The target was an HNH endonuclease: MKICTGCKESKPLNEFGNWKRSKDGKYPRCILCKRDYDKEYYKTNSNRAGYLKVAAKALTDRNQQWVWDYLLSHPCVDCGEPDPIVLEFDHVRGEKHNNISKMIRVNSLEMIQTEIAKCEVRCANCHRRVTYKRAGWFVGTATNIGM

The starting antibody Fv, numbered sequentially along each chain, was: VH: DVQLQESGPSLVKPSQTLSLTCSVTGDSFRRIVVSWIRKFPGNRLEYMGYVAYTGTISYNPSLKSRISITRDTSKNQYYLDLNSVTTEDTATYYCANGTFKYWGQGTLVTVSA VL: DIVLTQSPATLSVTPGNSVSLSCRASQSVVLFLHWYQQKSHESPRLLIKAVSSRMSGIPSRFSGSGSGTDFTLSINSVETEDFGMYFCQQDVSTPFTFGGGTKLEIK

This is the structural model for those sequences.
Amino acid sequence: MKICTGCKESKPLNEFGNWKRSKDGKYPRCILCKRDYDKEYYKTNSNRAGYLKVAAKALTDRNQQWVWDYLLSHPCVDCGEPDPIVLEFDHVRGEKHNNISKMIRVNSLEMIQTEIAKCEVRCANCHRRVTYKRAGWFVGTATNIGM
Amino acid sequence: DVQLQESGPSLVKPSQTLSLTCSVTGDSFRRIVVSWIRKFPGNRLEYMGYVAYTGTISYNPSLKSRISITRDTSKNQYYLDLNSVTTEDTATYYCANGTFKYWGQGTLVTVSA
Amino acid sequence: DIVLTQSPATLSVTPGNSVSLSCRASQSVVLFLHWYQQKSHESPRLLIKAVSSRMSGIPSRFSGSGSGTDFTLSINSVETEDFGMYFCQQDVSTPFTFGGGTKLEIK
């Protein structure tokens, strides 16, 4: 006879599962209580994992919506290209912390806004041209191609 | 460079609709981001709304029940309608680009019986 | 809405003196704070974008500083063409908003 630590009842040893690490070779909970504990443990941990996934998606969606709305009202500073799909953030001032696209999933909106304040909005074509000029591309050979 | 110019009536009666046109000229795309801003007699500036390249519209919530911003991209013209005006809508109306770098000259609209 | 409060409402200055104009936001606008000049019978002119970035053709006597909620436009050695209205404006969130303005006038 062994007392189950779950239900507190005295039960025959054959109602306890085997556990080599214990002194009597048996789990401290009877088979029924262990099954109930395992059910509740997986249910609780699954619910927490689901909550964290929903919270991460909500953060990403808020950040993406703000960045999209910002691009809607901020055309390319060089050519005036207004289509947000081809607009990019070109770091032009301060010290770059990270790419805006990487920050959207993991950072607060205020951190993203602080990083965007270091940028000009440029279309992909203008951004590539400016990056090329900064790298000193075209020194008479192709040996120092920057991108 | 972009040039913007407002046009429309200078006098509107209360309860009528104020209708203005912003004509856009210069180099660039057929569609730009256009914003509407007004300046009241006391020198207070108010952002009214914009239309983006995609056609997405953003209105100042204070005007949302009365304002309509539309466009005709074939004419490169942008329109502001403000319904049910009162004397408090008397202002100089501007159109500007999305970053407020280029502004029209402004047109004074007086709302008076 | 983000309220921008400009002070003083009127600033009287003798040409040659330096001045500072204040703009305070009701909540953080990060660095999305811009300064405009408007002279009589003219459209607003963008002077400084993103707190401190002077637009092309703006004299170096104009400078901006600040972050978050507290911003300053400074004019070193005011000239007679500088008199007029000055506005701050935020575009961190819609609706975009302007300050009430500071009138810079001759003393």
């Amino acid at each position: 006879m062994k007392i189950c630590t779950g239900c507190k009842e005295s039960k025959p040893l054959n109602e306890f599962g085997n556990w080599k690490r214990s002194k009597d070779g048996k789990y401290p909970r009877c088979i029924l209580c262990k099954r109930d504990y395992d059910k509740e443990y997986y249910k609780t941990n699954s619910n927490r994992a689901g909550y964290l996934k929903v919270a991460a998606k909500a953060l990403t969606d808020r950040n993406q919506q703000w960045v999209w709305d910002y691009l809607l009202s901020h055309p390319c500073v060089d050519c005036g290209e207004p289509d947000p799909i081809v607009l990019e953030f070109d770091h032009v001032r301060g010290e770059k912390h990270n790419n805006i696209s990487k920050m959207i999933r993991v950072n607060s909106l205020e951190m993203i806004q602080t990083e965007i304040a270091k940028c000009e909005v440029r279309c992909a074509n203008c951004h590539r041209r400016v990056t090329y000029k900064r790298a000193g591309w075209f020194v008479g050979t192709a040996t120092n191609i920057g991108m | 460079d972009v040039q913007l110019q407002e046009s429309g009536p200078s006098l509107v009666k209360p309860s009528q609709t104020l209708s203005l046109t912003c004509s856009v000229t210069g180099d660039s795309f057929r569609r730009i981001v256009v914003s509407w801003i007004r300046k009241f007699p006391g020198n207070r500036l108010e952002y009214m709304g914009y239309v983006a390249y995609t056609g997405t519209i953003s209105y100042n919530p204070s005007l949302k029940s009365r304002i309509s911003i539309t466009r005709d991209t074939s004419k490169n013209q942008y329109y502001l309608d403000l319904n049910s005006v009162t004397t408090e809508d008397t202002a100089t109306y501007y159109c500007a680009n999305g970053t407020f770098k280029y502004w029209g000259q402004g047109t004074l609209v007086t709302v008076s019986a | 809405d983000i309220v921008l409060t400009q002070s003083p409402a009127t600033l009287s200055v003798t040409p040659g003196n330096s001045v500072s104009l204040s703009c305070r936001a009701s909540q953080s606008v990060v660095l999305f704070l811009h300064w405009y000049q408007q002279k009589s019978h003219e459209s607003p002119r963008l002077l400084i974008k993103a707190v401190s970035s002077r637009m092309s053709g703006i004299p170096s006597r104009f400078s901006g500083s600040g972050s978050g909620t507290d911003f300053t436009l400074s004019i070193n050695s005011v000239e007679t063409e500088d008199f007029g209205m000055y506005f701050c404006q935020q575009d961190v969130s819609t609706p975009f908003t302007f300050g009430g303005g500071t009138k810079l006038e001759i003393k």

All structures and binding outcomes described here were computed rather than measured.

Trial 1 combined VH Arg31Val with VL Ser28His. The arginine had grazed target Pro82, and the serine had no stable contact. The variant greatly underperformed the starting template in silico. It could not be placed reliably, and the sparse original contacts did not explain the loss.

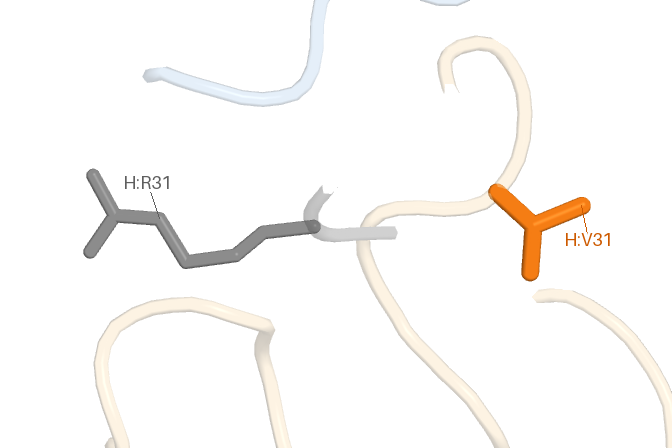
VH Arg31Val is overlaid on the template pose, with the old side chain gray and the new orange; target residues, elsewhere blue, are too distant to appear. Each close-up shows one of several predicted models, with close polar atoms joined by dashes; the description keeps to bonds found in a majority of the models.

Trial 2 tested VL Lys49His/Ser53Thr. Framework Lys49 had formed a salt bridge with target Glu120, while Ser53 brushed target Arg93. The calculation strongly disfavored the pair. No dependable pose emerged, possibly because a mostly neutral histidine could not replace the lysine's charge.

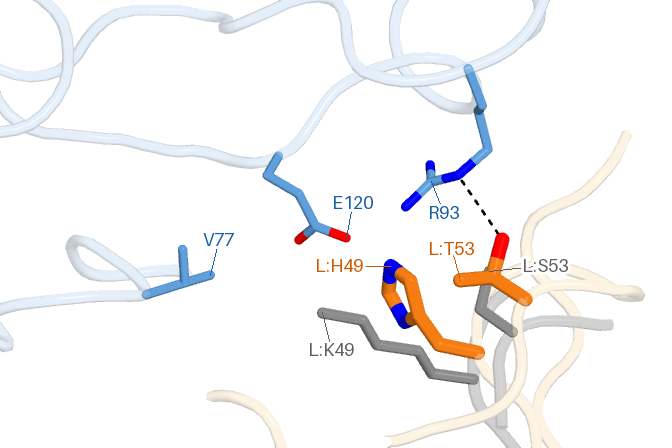
VL Lys49His/Ser53Thr is shown with target Val77, Arg93 and Glu120.

Trial 3 introduced VL Phe32Asp/Phe96Leu. Phe32, in CDR-L1, had packed against target Trp66, Tyr70, Gln113, Ile116 and Ala117, whereas Phe96 only skimmed target Ser73. The variant was predicted to bind far more weakly. Its pose was uncertain, but burying a carboxylate in this largely hydrophobic helical patch would probably be costly.

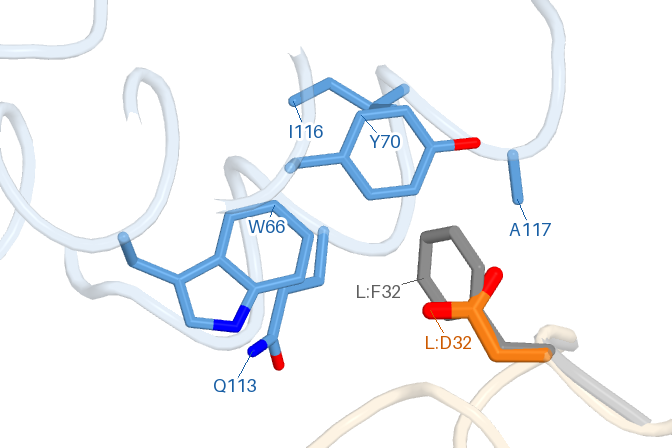
VL Phe32Asp is overlaid on the template pose beside target Trp66, Tyr70 and Ile116.

Trial 4 tested VL Leu31Ile/Phe96Leu, at positions that had rested on target Ala117 and grazed Ser73, respectively. Predicted binding was about unchanged, and the template was kept. In a different pose, Ile31 met target Thr114 and Ala117, and Leu96 made no lasting contact. Tolerance of Phe96Leu here pointed to Phe32Asp as the main liability in trial 3.

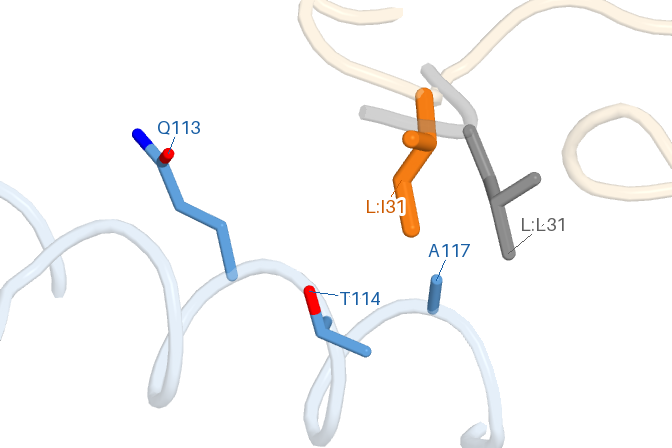
VL Leu31Ile is shown with target Gln113, Thr114 and Ala117.

Trial 5 combined VH Ser28Tyr/Tyr53Met with VL Phe32Trp/Lys49Arg. Ser28 had lacked a stable partner, Tyr53 lay against target Pro82 and Asp83, Phe32 covered the helical patch, and Lys49 paired with target Glu120. The set was strongly disfavored by the calculation and gave no reliable pose. Tryptophan may have been too bulky, although no mutation was isolated.

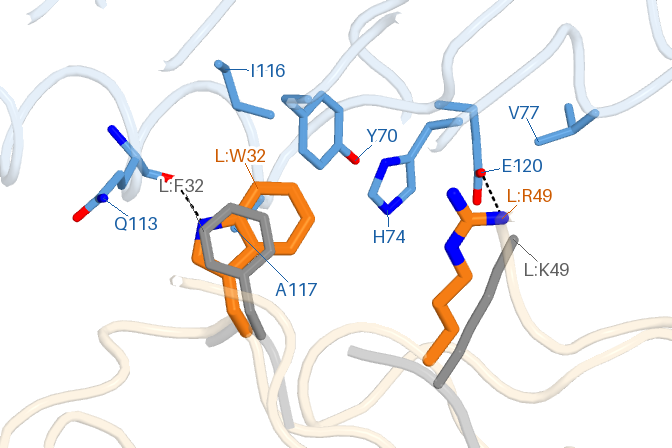
VL Phe32Trp/Lys49Arg is shown with target Tyr70, Ile116 and Glu120.

Trial 6 joined VH Tyr53Arg/Thr99Pro to VL Phe32Ile/Val92Lys. Tyr53 and Phe32 sat as before, Thr99 touched target His74, and the Val92 backbone hydrogen-bonded to target Trp66. The variant roughly matched the template in silico and was not adopted. Arg53 and Ile32 made less contact, but Pro99 added target Ser73, and Lys92 kept the backbone bond while adding target Gln113. Gains may have offset losses.

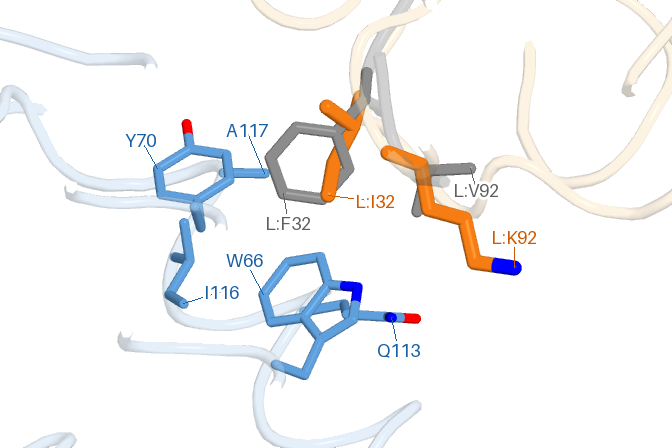
VL Phe32Ile/Val92Lys is shown with target Trp66, Tyr70 and Gln113.

Trial 7 paired VH Arg31Lys with VL Leu31Phe, replacing residues that had grazed target Pro82 and packed against Ala117, respectively. The variant outperformed the template in silico and replaced it. The pose shifted: VH Lys31 brushed target Asp78 and Cys79, VL Phe31 met target Thr114, and VH Thr99 moved to target Val77, leaving His74 to VL Phe96. This rearrangement may have mattered more than either new side chain's contacts.

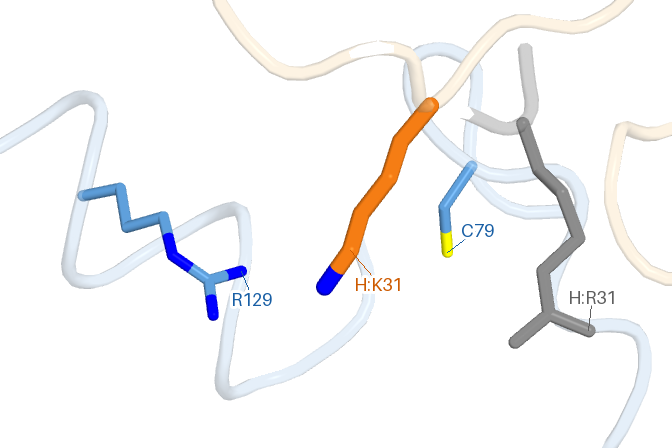
VH Arg31Lys is shown with target Cys79 and Arg129, with the earlier binder overlaid on the new pose.

Trial 8 introduced VH Tyr53Val/Thr56Ser and VL Phe31Tyr/Lys49Pro. The original residues had contacted target Cys79, Pro82, Thr114 and the like-charged Arg93, respectively. Much weaker binding was predicted, with no trustworthy pose. Proline may have distorted the framework, and the smaller CDR-H2 residues may have sacrificed packing.

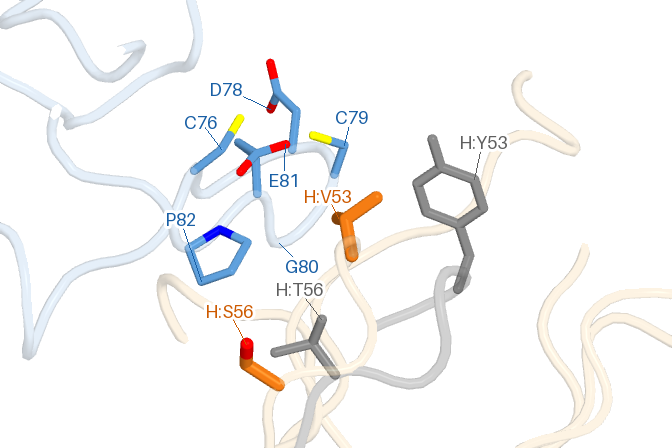
VH Tyr53Val/Thr56Ser is overlaid on the template pose beside target Cys79, Gly80 and Pro82.

Trial 9 combined VH Thr99Gln with the reversion VL Phe31Leu, at positions touching target Val77 and Thr114, respectively. The calculation favored this variant, which became the template. Gln99 stayed on target Val77, Leu31 reached both target Thr114 and Ala117, and VH Thr54 gained target Pro82. Leucine may have fitted the helix better, but its effect could not be separated from that of glutamine.

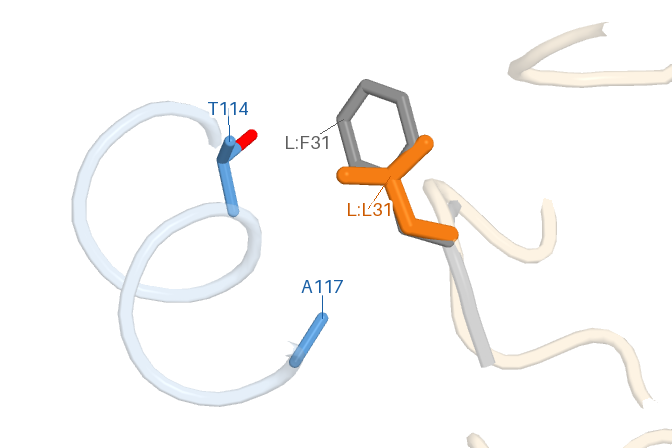
VL Phe31Leu is shown with target Thr114 and Ala117.

Trial 10 tested VH Val33Leu/Thr56Ile with VL Val30Ala/Phe32Tyr. Val33 had contacted target Pro75 and Gly80, Thr56 target Pro82, Val30 target Gln113, and Phe32 the helical patch. The variant underperformed by a wide margin in silico. Tyr32 kept the patch and hydrogen-bonded to the target Gln113 backbone, but Leu33 only grazed target Gly80 and VL Phe96 lost target His74. Poorer loop packing possibly outweighed the new bond.

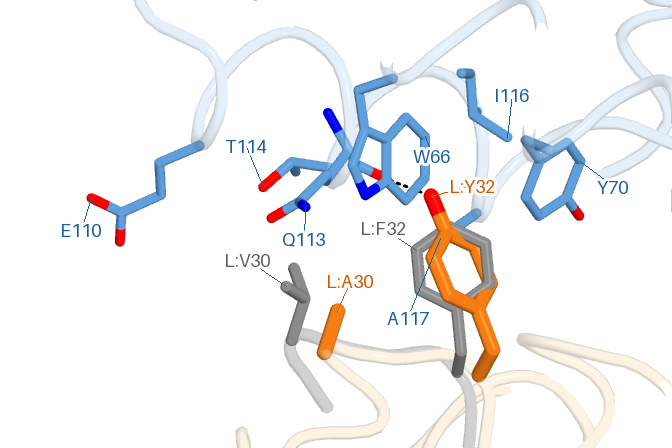
VL Val30Ala/Phe32Tyr is shown with target Trp66, Tyr70 and Gln113.

Trial 11 tested VH Val33Leu/Ala52Gln with VL Val30Thr/Phe32Leu. Ala52 had lightly touched target Gly80, and the other three positions began as in trial 10. Predicted to bind more tightly, this variant became the template. In VH, Leu33 packed against target Ser73 and Pro75, Gln52 hydrogen-bonded to the target Leu72 backbone, and Lys31 gained a salt bridge with target Glu81. In VL, Thr30 added target Glu110, while Leu32 retained target Trp66, Gln113 and Ala117. Because Val33Leu also appeared in trial 10, the difference probably arose from the accompanying mutations.

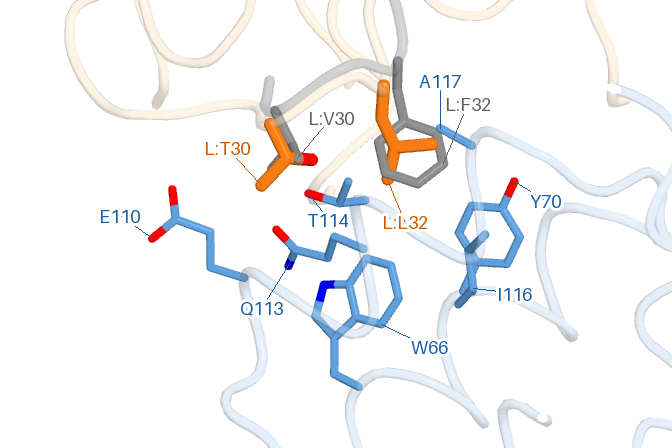
VL Val30Thr/Phe32Leu is shown with target Trp66, Glu110, Gln113 and Ala117.

Trial 12 introduced VH Ile57Pro and VL Ser93Asn, at two positions without persistent target contacts. The pair was favored by the calculation and carried forward. Asn93, in CDR-L3, hydrogen-bonded to target Trp66, and VH Lys31 gained a backbone-to-backbone bond with target Cys79. These bonds plausibly explained the gain, although Pro57, still without a stable contact, might have helped by stiffening CDR-H2.

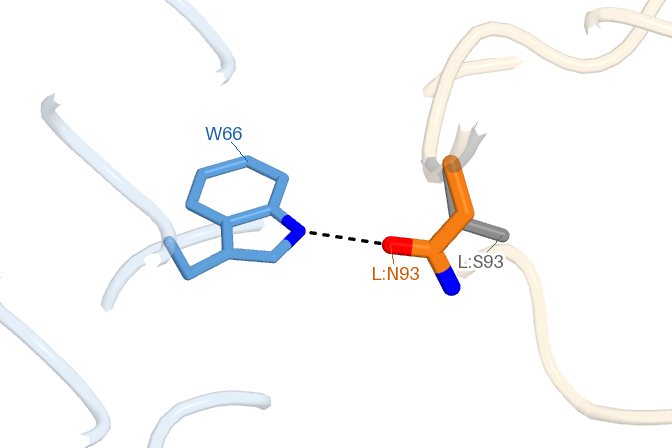
VL Ser93Asn is shown with target Trp66.

Trial 13 tested VH Thr56Ile/Gly98Arg. Thr56 by then had no regular partner, and Gly98 skimmed target Ser73. The calculation showed no clear preference, so the template stayed. Arg98 hydrogen-bonded to the target Ser73 backbone and packed against Pro75, but VH Leu33 lost both residues, suggesting that contacts had merely been traded.

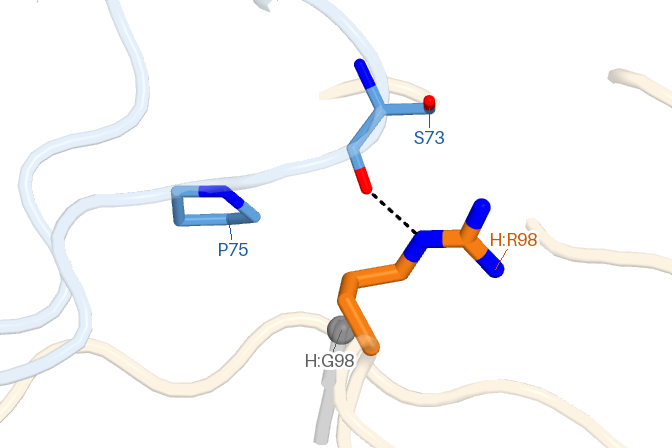
VH Gly98Arg is shown with target Ser73 and Pro75.

Trial 14 combined VH Lys31Asn/Tyr53Leu with VL Leu32Gln/Phe96Gln. Lys31 had engaged target Cys79 through Pro82, Tyr53 had no stable contact, Leu32 occupied the helical patch, and Phe96 lay on target Ser73 and His74. The variant was predicted to bind much more weakly. Leu53 reached target Pro82 and Asp83, and Gln32 bonded to the target Gln113 backbone. However, Asn31 lacked the salt bridge and both glutamines packed less extensively, which probably cost more.

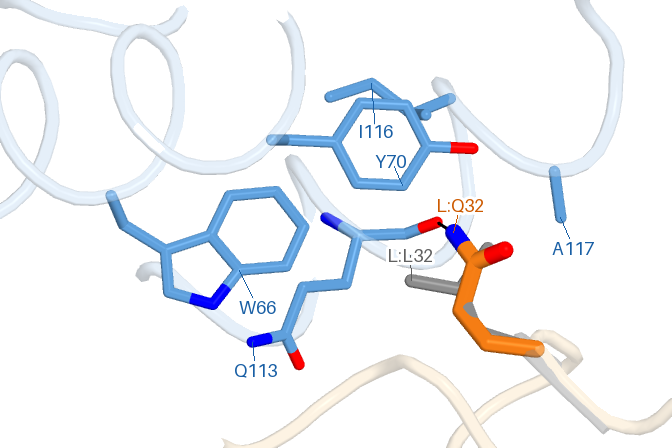
VL Leu32Gln is shown with target Trp66, Gln113 and Ala117.

Trial 15 paired VH Leu33Phe with VL Ala50Asp. Leu33 had rested on target Ser73 and Pro75, and Ala50 on target Ala117. The pair underperformed the template in silico. Phe33 added target Pro82 and Asp50 formed a salt bridge with target Arg93, but the backbone bond to target Cys79 and the packing of VL Phe96 on target His74 disappeared. The larger side chains may have displaced these interactions.

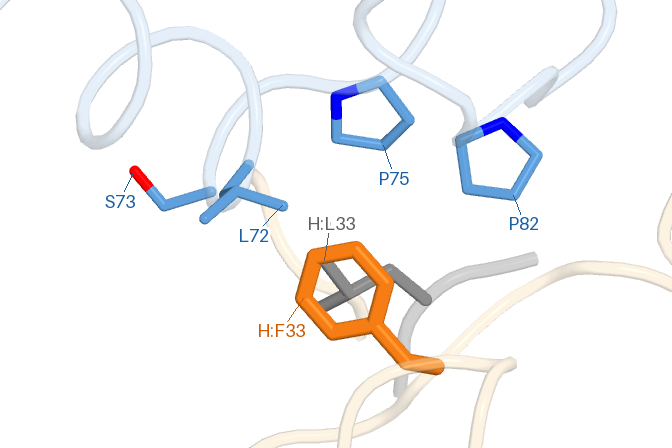
VH Leu33Phe is shown with target Leu72, Ser73, Pro75 and Pro82.

Trial 16 made the reversions VH Gln99Thr and VL Leu32Phe. Gln99 had hydrogen-bonded to the target Pro75 backbone and touched Val77, while Leu32 sat on the helical patch. The calculation strongly disfavored the variant. Phe32 regained target Tyr70 and Ile116, yet Thr99 kept only target Val77, and VH Lys31 lost its bond to target Cys79. Broader aromatic packing apparently did not compensate for the lost loop bonds.

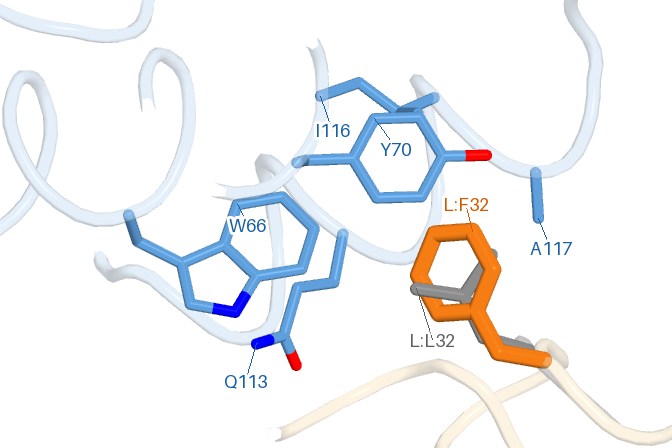
VL Leu32Phe is shown with target Trp66, Tyr70 and Ile116.

Trial 17 introduced VH Gly98Thr and VL Leu32Asp. Gly98 had brushed target Ser73, and Leu32 had contacted target Trp66, Gln113 and Ala117. The variant greatly underperformed in silico. Thr98 met target Pro75, which VH Leu33 lost, and Asp32 only grazed target Tyr70 and Ala117. As in trial 3, a carboxylate seemed ill suited to this patch.

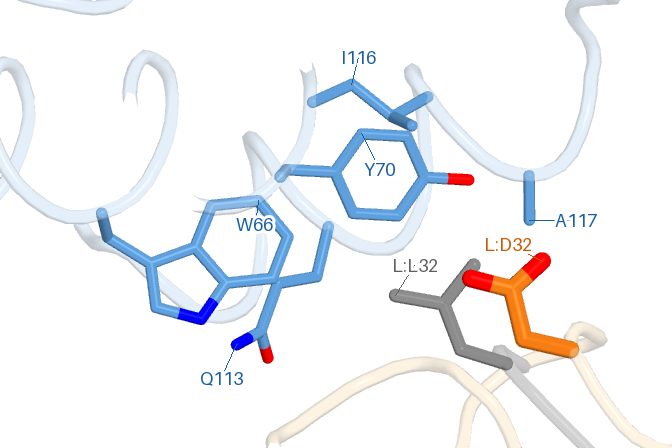
VL Leu32Asp is shown with target Trp66, Tyr70 and Ala117.

The best design came from trial 12 and far outperformed the starting Fv in silico. It carried VH Arg31Lys/Val33Leu/Ala52Gln/Ile57Pro/Thr99Gln and VL Val30Thr/Phe32Leu/Ser93Asn, and its interface was modelled with confidence.

Its sequence was: VH: DVQLQESGPSLVKPSQTLSLTCSVTGDSFRKILVSWIRKFPGNRLEYMGYVQYTGTPSYNPSLKSRISITRDTSKNQYYLDLNSVTTEDTATYYCANGQFKYWGQGTLVTVSA VL: DIVLTQSPATLSVTPGNSVSLSCRASQSVTLLLHWYQQKSHESPRLLIKAVSSRMSGIPSRFSGSGSGTDFTLSINSVETEDFGMYFCQQDVNTPFTFGGGTKLEIK

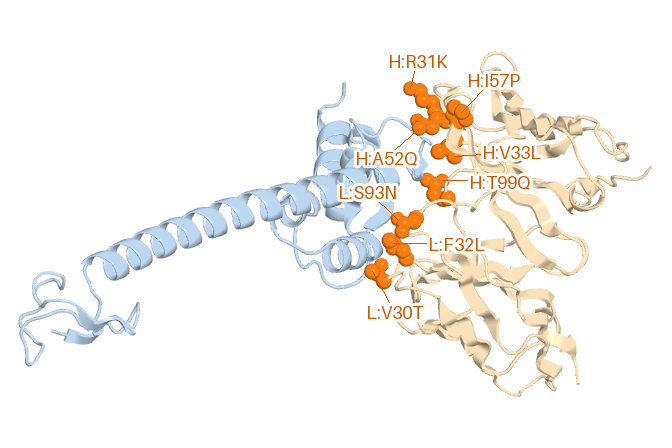
The whole final complex is shown with the target pale blue, the binder pale orange and the mutated side chains as orange spheres.

Overall, the predictions favored a binder that held both the target's His74–Pro82 loop and its neighboring helices, although grouped mutations left individual preferences inferred. On the loop, they favored lysine at VH 31 to pair with target Glu81, a medium aliphatic residue at VH 33 against target Pro75, and glutamine at VH 99 to reach the backbone, with VL Asp91 and Phe96 holding target His74. On the helices, they favored leucines at VL 31 and 32, threonine at VL 30, a hydrogen-bonding asparagine at VL 93 for target Trp66, and retention of VL Lys49 opposite target Glu120. They argued against charged, polar or larger aromatic replacements for VL Leu32, and against new contacts gained at the expense of existing packing and backbone bonds along the target loop.